# Side-chain changes in a nanobody against an MIP18 family-like protein

The target was an MIP18 family-like domain-containing protein from Pseudomonadota, possibly one domain of a longer chain. The binder was a nanobody of 123 residues.

Target sequence: MSDASPGDPAAPADSAVAAIDPDLLAALAEVLDPELGISIVDLGLVYRAEWTPEGIAVDMTTTAPTCPFGERMATQAKDALRRRFAETPRVHVRLLWDPPWSPERMTEAGRAALGWEPGAPLSDLLH

Starting nanobody sequence: EVQLVESGGGLVQPGGSLTLSCAASGFTIEFHFMAWYRQAPGKKRELVAGIFSEGITMYMDSVKGRFTISRDNAKNSVYLQMNSLRAEDTAVYYCATRRPDQSADNGAVIFLWGQGTLVTVSS

Predicted complex (target, then binder):
Amino acid sequence: MSDASPGDPAAPADSAVAAIDPDLLAALAEVLDPELGISIVDLGLVYRAEWTPEGIAVDMTTTAPTCPFGERMATQAKDALRRRFAETPRVHVRLLWDPPWSPERMTEAGRAALGWEPGAPLSDLLH
Amino acid sequence: EVQLVESGGGLVQPGGSLTLSCAASGFTIEFHFMAWYRQAPGKKRELVAGIFSEGITMYMDSVKGRFTISRDNAKNSVYLQMNSLRAEDTAVYYCATRRPDQSADNGAVIFLWGQGTLVTVSS
Repeated sequence: MSDASPGDPAAPADSAVAAIDPDLLAALAEVLDPELGISIVDLGLVYRAEWTPEGIAVDMTTTAPTCPFGERMATQAKDALRRRFAETPRVHVRLLWDPPWSPERMTEAGRAALGWEPGAPLSDLLH
Repeated sequence: EVQLVESGGGLVQPGGSLTLSCAASGFTIEFHFMAWYRQAPGKKRELVAGIFSEGITMYMDSVKGRFTISRDNAKNSVYLQMNSLRAEDTAVYYCATRRPDQSADNGAVIFLWGQGTLVTVSS
């Protein structure tokens, strides 16, 4: 059983501004939160995503430390990155809860997906 | 069958309070994001407040500090305490949840809605 270690600190050199590579973020976008069915990218759960000399490093969070889906999402993130970047020697995904997640981290698309519709339709159940 | 049933709406004066209730049946709310939405006449439906299964809450800006969403998993119910009501809070309020549509593989979601409860804030 592989598990992201909640005790691992964030990389100290990057603590002020976390690096998020757009290509890595695009690969992570397919990973959905099973509570909401919304991409972890649109929920703002990705804190760091960058290329390192060792491969790929991702720091991500859950909506709360007690979320039962955290390991599942971390495994799916690892798998999505390995599929997209198959030649990468190491993919490391950590779960962190400092800083704690808040709903303000969601993208505009994530908020729209919750049914706030400046331009997006609600689901078929509304009909 | 799966249902959400809202209650507690009514007529109230500005500055007043109401508590809305939402009872779920046919499923348990334990691992579901639950939310209140509202639709005023001539406006699109908008998220008012949400509560994650672990208890983290979110609110639209105009209701922060006035409304409180809560859940009681043992009663399979969600509540919206509305204080300091204003005329612009007049709307039909809906309880809702969502889940991924497992029959679609494109990230589609299914919303489950109640039938709504009317709140009118008028002097």

The site on the target included a loop bearing acidic Glu35 and hydrophobic Leu36, loop residues Thr63, Ala64 and Pro68, and the largely nonpolar group of Trp101, Pro103, Met106 and Leu114. Numbering is sequential along each chain and follows no antibody scheme. All structures were computer models, and all effects on binding were predicted from them, not measured.

## Round 1: methionine 58 to valine and arginine 98 to tryptophan

With binder methionine 58 changed to valine and arginine 98 to tryptophan, the predicted binding outlook was strongly negative. Met58, in CDR2, had rested against target Pro103, Met106 and Leu114. Arg98, in CDR3, had hydrogen-bonded to the backbone of target Leu36 and Ala113.

The variant could not be placed reliably on the target. Valine lacks methionine's reach and tryptophan cannot reproduce arginine's hydrogen bonding, so either change might have been responsible. Neither was kept.

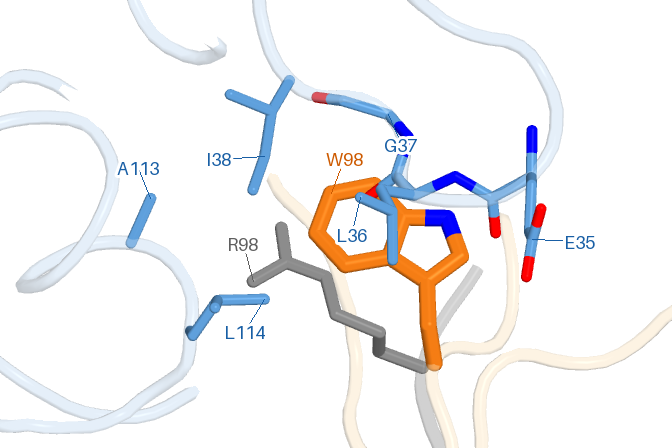
Arginine 98 to tryptophan, overlaid on the earlier pose, with the old side chain gray, the new one orange and target residues, including Leu36, Ala113 and Leu114, blue. The close-ups each come from a single predicted structure, whose polar contacts are dashed; the text counts only contacts that most of the models share.

## Round 2: glutamate 54 to tyrosine and phenylalanine 111 to aspartate

Predicted affinity was maintained when binder glutamate 54 became tyrosine and phenylalanine 111 became aspartate. Glu54, in CDR2, had hydrogen-bonded to target Thr63 but lay near the like charge of target Glu35. Tyrosine shed both interactions while still touching target Ala64. In CDR3, Asp111 gave up phenylalanine's contacts with target Ser123 and Leu125. Relief of repulsion may have offset the losses, and the starting design was retained.

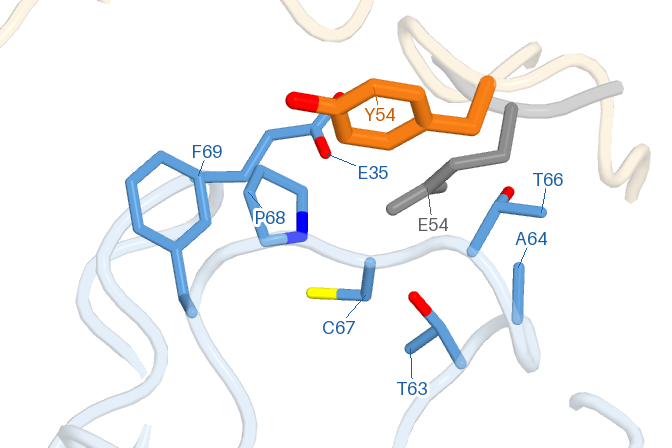
Glutamate 54 to tyrosine, near target Glu35, Thr63 and Ala64.

## Round 3: phenylalanine 33 to arginine and proline 100 to glutamate

Changing binder phenylalanine 33 to arginine and proline 100 to glutamate gave a far worse predicted binder. Phe33, in CDR1, had lain against target Glu35, Leu36 and Leu114, and Pro100, in CDR3, against target Gly37. No dependable complex emerged. A charge beside the target's leucines was a plausible cause, although losing the rigid proline could also have mattered. The pair was discarded.

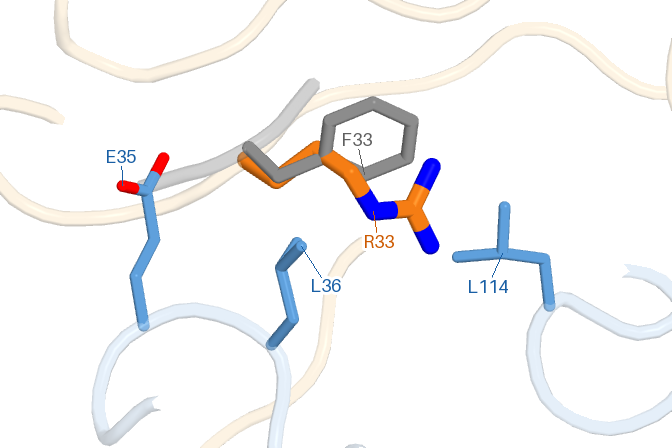
Phenylalanine 33 to arginine, with target Glu35, Leu36 and Leu114.

## Round 4: phenylalanine 33 to glutamate and phenylalanine 52 to proline

With binder phenylalanine 33 changed to glutamate and phenylalanine 52 to proline, predicted binding fell steeply. Phe52, in CDR2, had covered target Leu36, Thr63 and Trp101, whereas the variant had no convincing bound arrangement. Glutamate may have been repelled by target Glu35, and proline may have distorted CDR2. The starting design remained the best design so far.

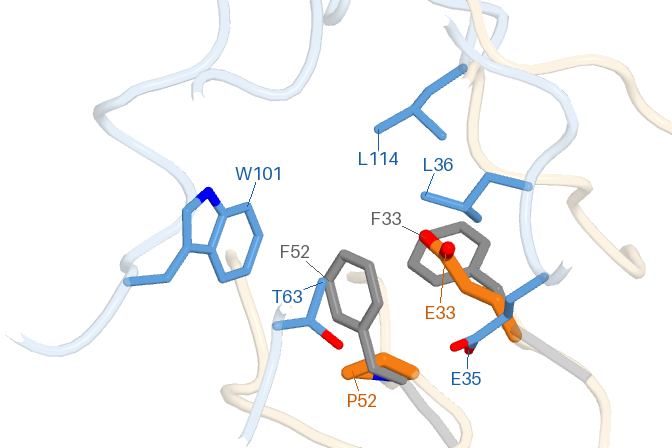
Phenylalanine 33 to glutamate and phenylalanine 52 to proline, overlaid on the earlier pose beside target Glu35, Leu36 and Trp101.

## Round 5: isoleucine 56 to valine

Changing isoleucine 56 to valine was predicted to leave the nanobody binding about as tightly. This CDR2 residue had touched target Thr63, Trp101 and Pro103. Valine, one carbon smaller, reached only Trp101, suggesting that the other contacts contributed little. The change was not carried forward.

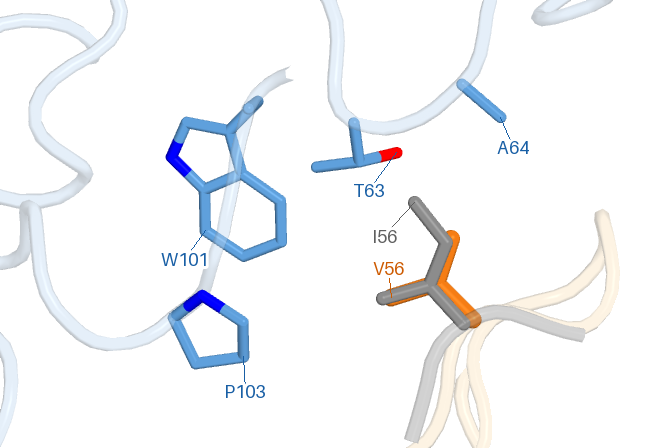
Isoleucine 56 to valine, near target Thr63, Trp101 and Pro103.

## Round 6: glutamate 54 to leucine and threonine 57 to phenylalanine

The effect of changing binder glutamate 54 to leucine and threonine 57 to phenylalanine was to reduce predicted binding. Leu54 touched target Ala64 and Cys67 but lacked the hydrogen bond to Thr63. Binder residue 57 only grazed target Pro103, before and after.

The nanobody also shifted, so that its Phe33 left target Leu114 and its Arg98 lost the hydrogen bond to target Leu36. These indirect losses may have outweighed any relief of repulsion. Both changes were dropped.

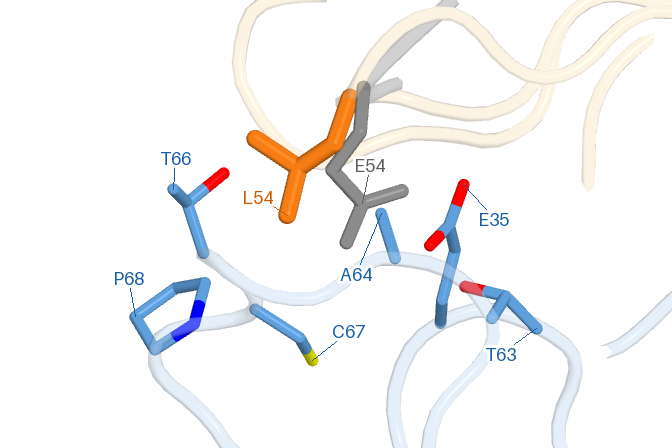
Glutamate 54 to leucine, near target Glu35, Ala64 and Cys67.

## Round 7: threonine 57 to serine

For binder threonine 57 to serine, the computed outlook was neutral. Both side chains merely brushed target Pro103, so the missing methyl group probably had little role at the interface. A salt bridge between binder Lys64 and target Glu104 disappeared without evident cost. Threonine was retained.

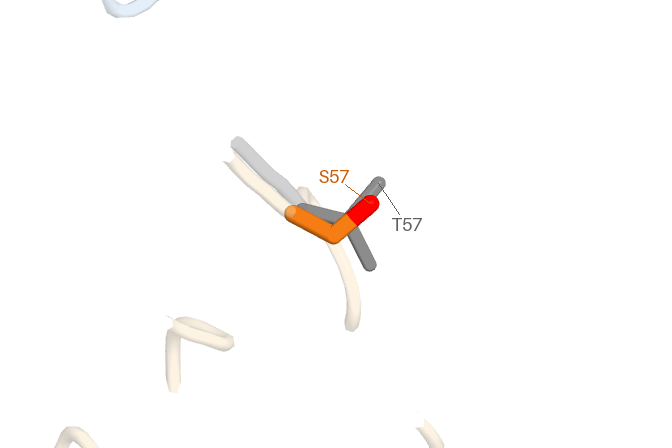
Threonine 57 to serine, with no target residue near enough to be drawn.

## Round 8: phenylalanine 52 to leucine

Predicted affinity increased when binder phenylalanine 52 became leucine. Leucine kept the contacts with target Leu36 and Thr63 and exchanged Trp101 for Glu35. A smaller, branched hydrophobic group may have fitted this loop surface more comfortably than a flat ring. The contacts alone did not explain the gain, since binder Phe31 and Met58 lost some packing. This variant became the best design so far.

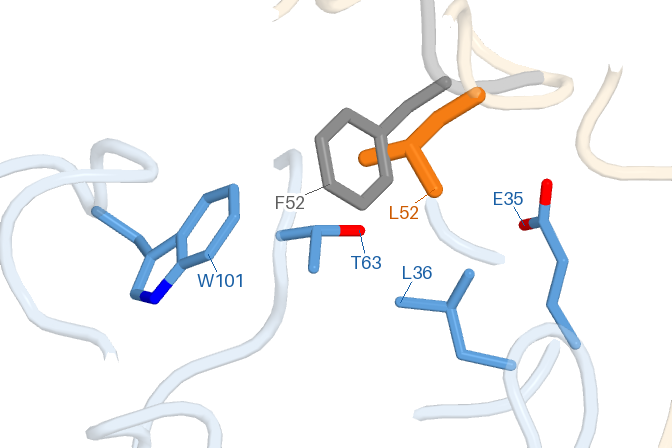
Phenylalanine 52 to leucine, among target Glu35, Leu36, Thr63 and Trp101.

## Round 9: serine 53 to lysine

Changing serine 53 to lysine in the Leu52 design gave a worse predicted binder. Ser53, in CDR2, had held target Glu35 through both backbone and side-chain hydrogen bonds. Lysine lay against target Glu35 and Pro68 but formed no salt bridge. The serine's bonds vanished, as did the backbone hydrogen bond between binder Phe33 and target Glu35. Close hydrogen-bond geometry apparently mattered more than opposite charge, and serine stayed.

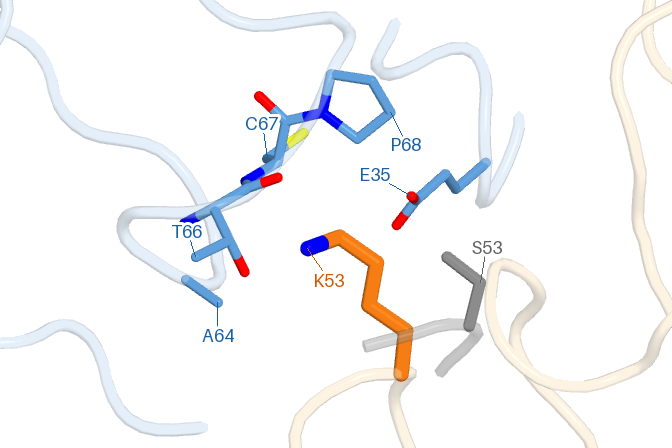
Serine 53 to lysine, beside target Glu35 and Pro68.

## Round 10: phenylalanine 33 to tyrosine

With binder phenylalanine 33 changed to tyrosine, modelled binding fell. Tyrosine preserved the contacts with target Glu35, Leu36 and Leu114, but the nanobody moved, and its framework residue Leu47 lost a backbone hydrogen bond with target Gly115. The added hydroxyl may have been awkward to accommodate near the target's leucines. The change was set aside.

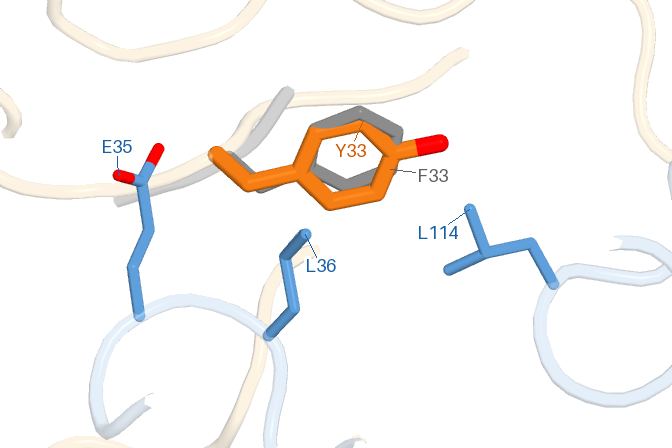
Phenylalanine 33 to tyrosine, with target Glu35, Leu36 and Leu114.

## Round 11: isoleucine 110 to valine

Changing isoleucine 110 to valine was expected to leave the nanobody bound about as tightly. In the best design so far, this CDR3 residue only skimmed target Leu126, and valine made no consistent contact. Although the pose shifted, there seemed little to lose here. Isoleucine was retained.

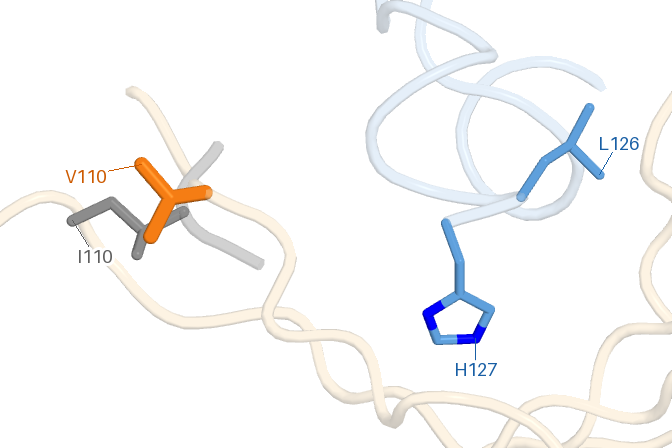
Isoleucine 110 to valine, near target Leu126 and His127.

## Round 12: phenylalanine 33 to tryptophan and arginine 99 to leucine

Together, changing binder phenylalanine 33 to tryptophan and arginine 99 to leucine boosted predicted binding. Trp33 kept the backbone hydrogen bond to target Glu35 and the packing against Glu35, Leu36 and Leu114. In CDR3, Arg99 had made only glancing contact with target Glu35, and Leu99 had no lasting partner.

As the nanobody resettled, its Phe31 regained target Pro68 and its Met58 regained target Leu114, though the Lys64 salt bridge to the target was lost. The larger ring may have covered the hydrophobic patch more fully, but neither change was tested alone. Both were carried forward with Leu52.

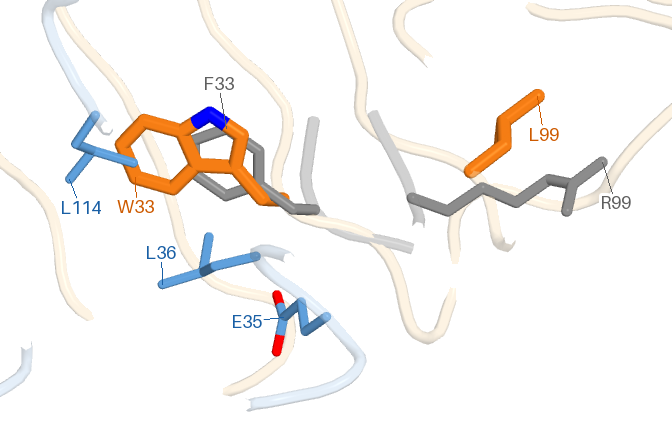
Phenylalanine 33 to tryptophan and arginine 99 to leucine, with target Glu35, Leu36 and Leu114.

## Round 13: tryptophan 33 to histidine and phenylalanine 111 to methionine

The predicted outlook for binder tryptophan 33 to histidine with phenylalanine 111 to methionine was strongly negative. The variant found no trustworthy position on the target. Binder Phe111 had no persistent contact by this stage, so suspicion fell mainly on placing the smaller, more polar histidine against target Leu36 and Leu114. Neither change was kept.

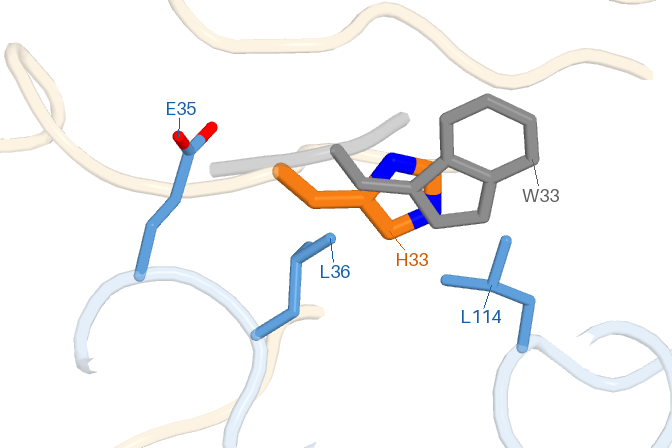
Tryptophan 33 to histidine, with target Glu35, Leu36 and Leu114.

## Round 14: glutamate 54 to glycine

Computed affinity increased when binder glutamate 54 became glycine. In the best design so far, Glu54 touched target Ala64 and still lay near Glu35, but no longer hydrogen-bonded to Thr63. Glycine removed the charge and scarcely reached Ala64.

Relief of repulsion was the likely benefit. Tyrosine and leucine had also removed the charge, without a gain, but they were bulky, came with other changes and replaced a glutamate that still made its hydrogen bond. Glycine was carried forward.

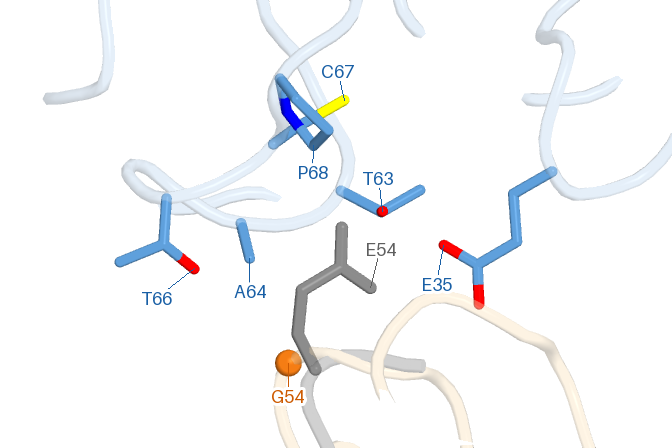
Glutamate 54 to glycine, near target Glu35, Thr63 and Ala64.

## Round 15: phenylalanine 31 to aspartate

Changing binder phenylalanine 31 to aspartate was predicted to be neutral. The CDR1 ring had leaned on target Pro68, whereas aspartate only just reached target Glu35. The Pro68 contact had come and gone in earlier rounds and was probably dispensable. Phenylalanine was retained.

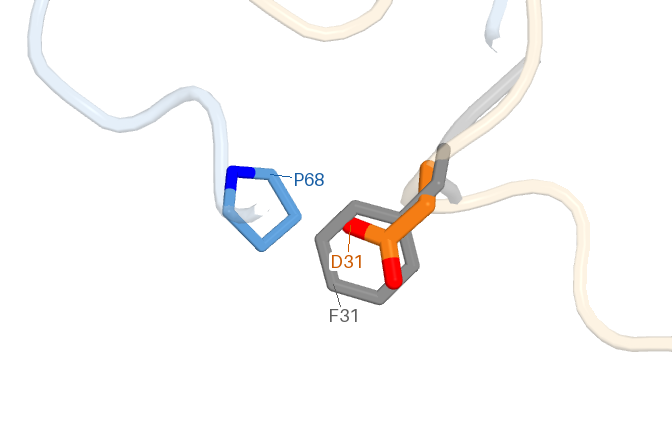
Phenylalanine 31 to aspartate, beside target Pro68.

## The final design and the target's preferences

The best design overall was that of round 14, with Trp33, Leu52, Gly54 and Leu99. It was predicted to bind far better than the starting design, and its interface was modelled with confidence.

Final nanobody sequence: EVQLVESGGGLVQPGGSLTLSCAASGFTIEFHWMAWYRQAPGKKRELVAGILSGGITMYMDSVKGRFTISRDNAKNSVYLQMNSLRAEDTAVYYCATRLPDQSADNGAVIFLWGQGTLVTVSS

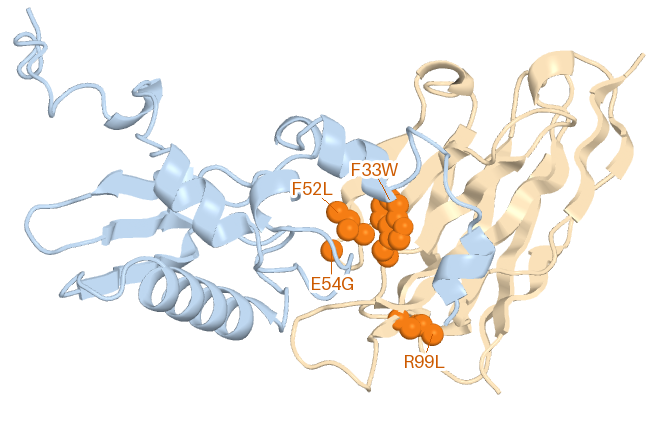
The final complex, with the target pale blue, the binder pale orange and side chains that differ from the start as orange spheres.

The predictions favored a binder that gripped target Glu35 with hydrogen bonds and covered the adjoining nonpolar surface. On the binder, this meant a large hydrophobic ring at 33, leucine over phenylalanine at 52, a small hydrogen-bonding serine at 53 and glycine at 54. Binder Ile56 and Met58 covered the patch around target Trp101, Pro103 and Met106. Binder Arg98, Tyr37 and Leu47 hydrogen-bonded to the target's backbone, although their individual contributions were not tested.

Binder positions 31 and 110 tolerated the changes tried, as did 56 and 57 when the change was conservative. The predictions argued against lysine at 53, an acid at 54 and tyrosine at 33. From paired changes only, they also disfavored a charge or histidine at 33, proline at 52 and replacing Met58 and Arg98 together.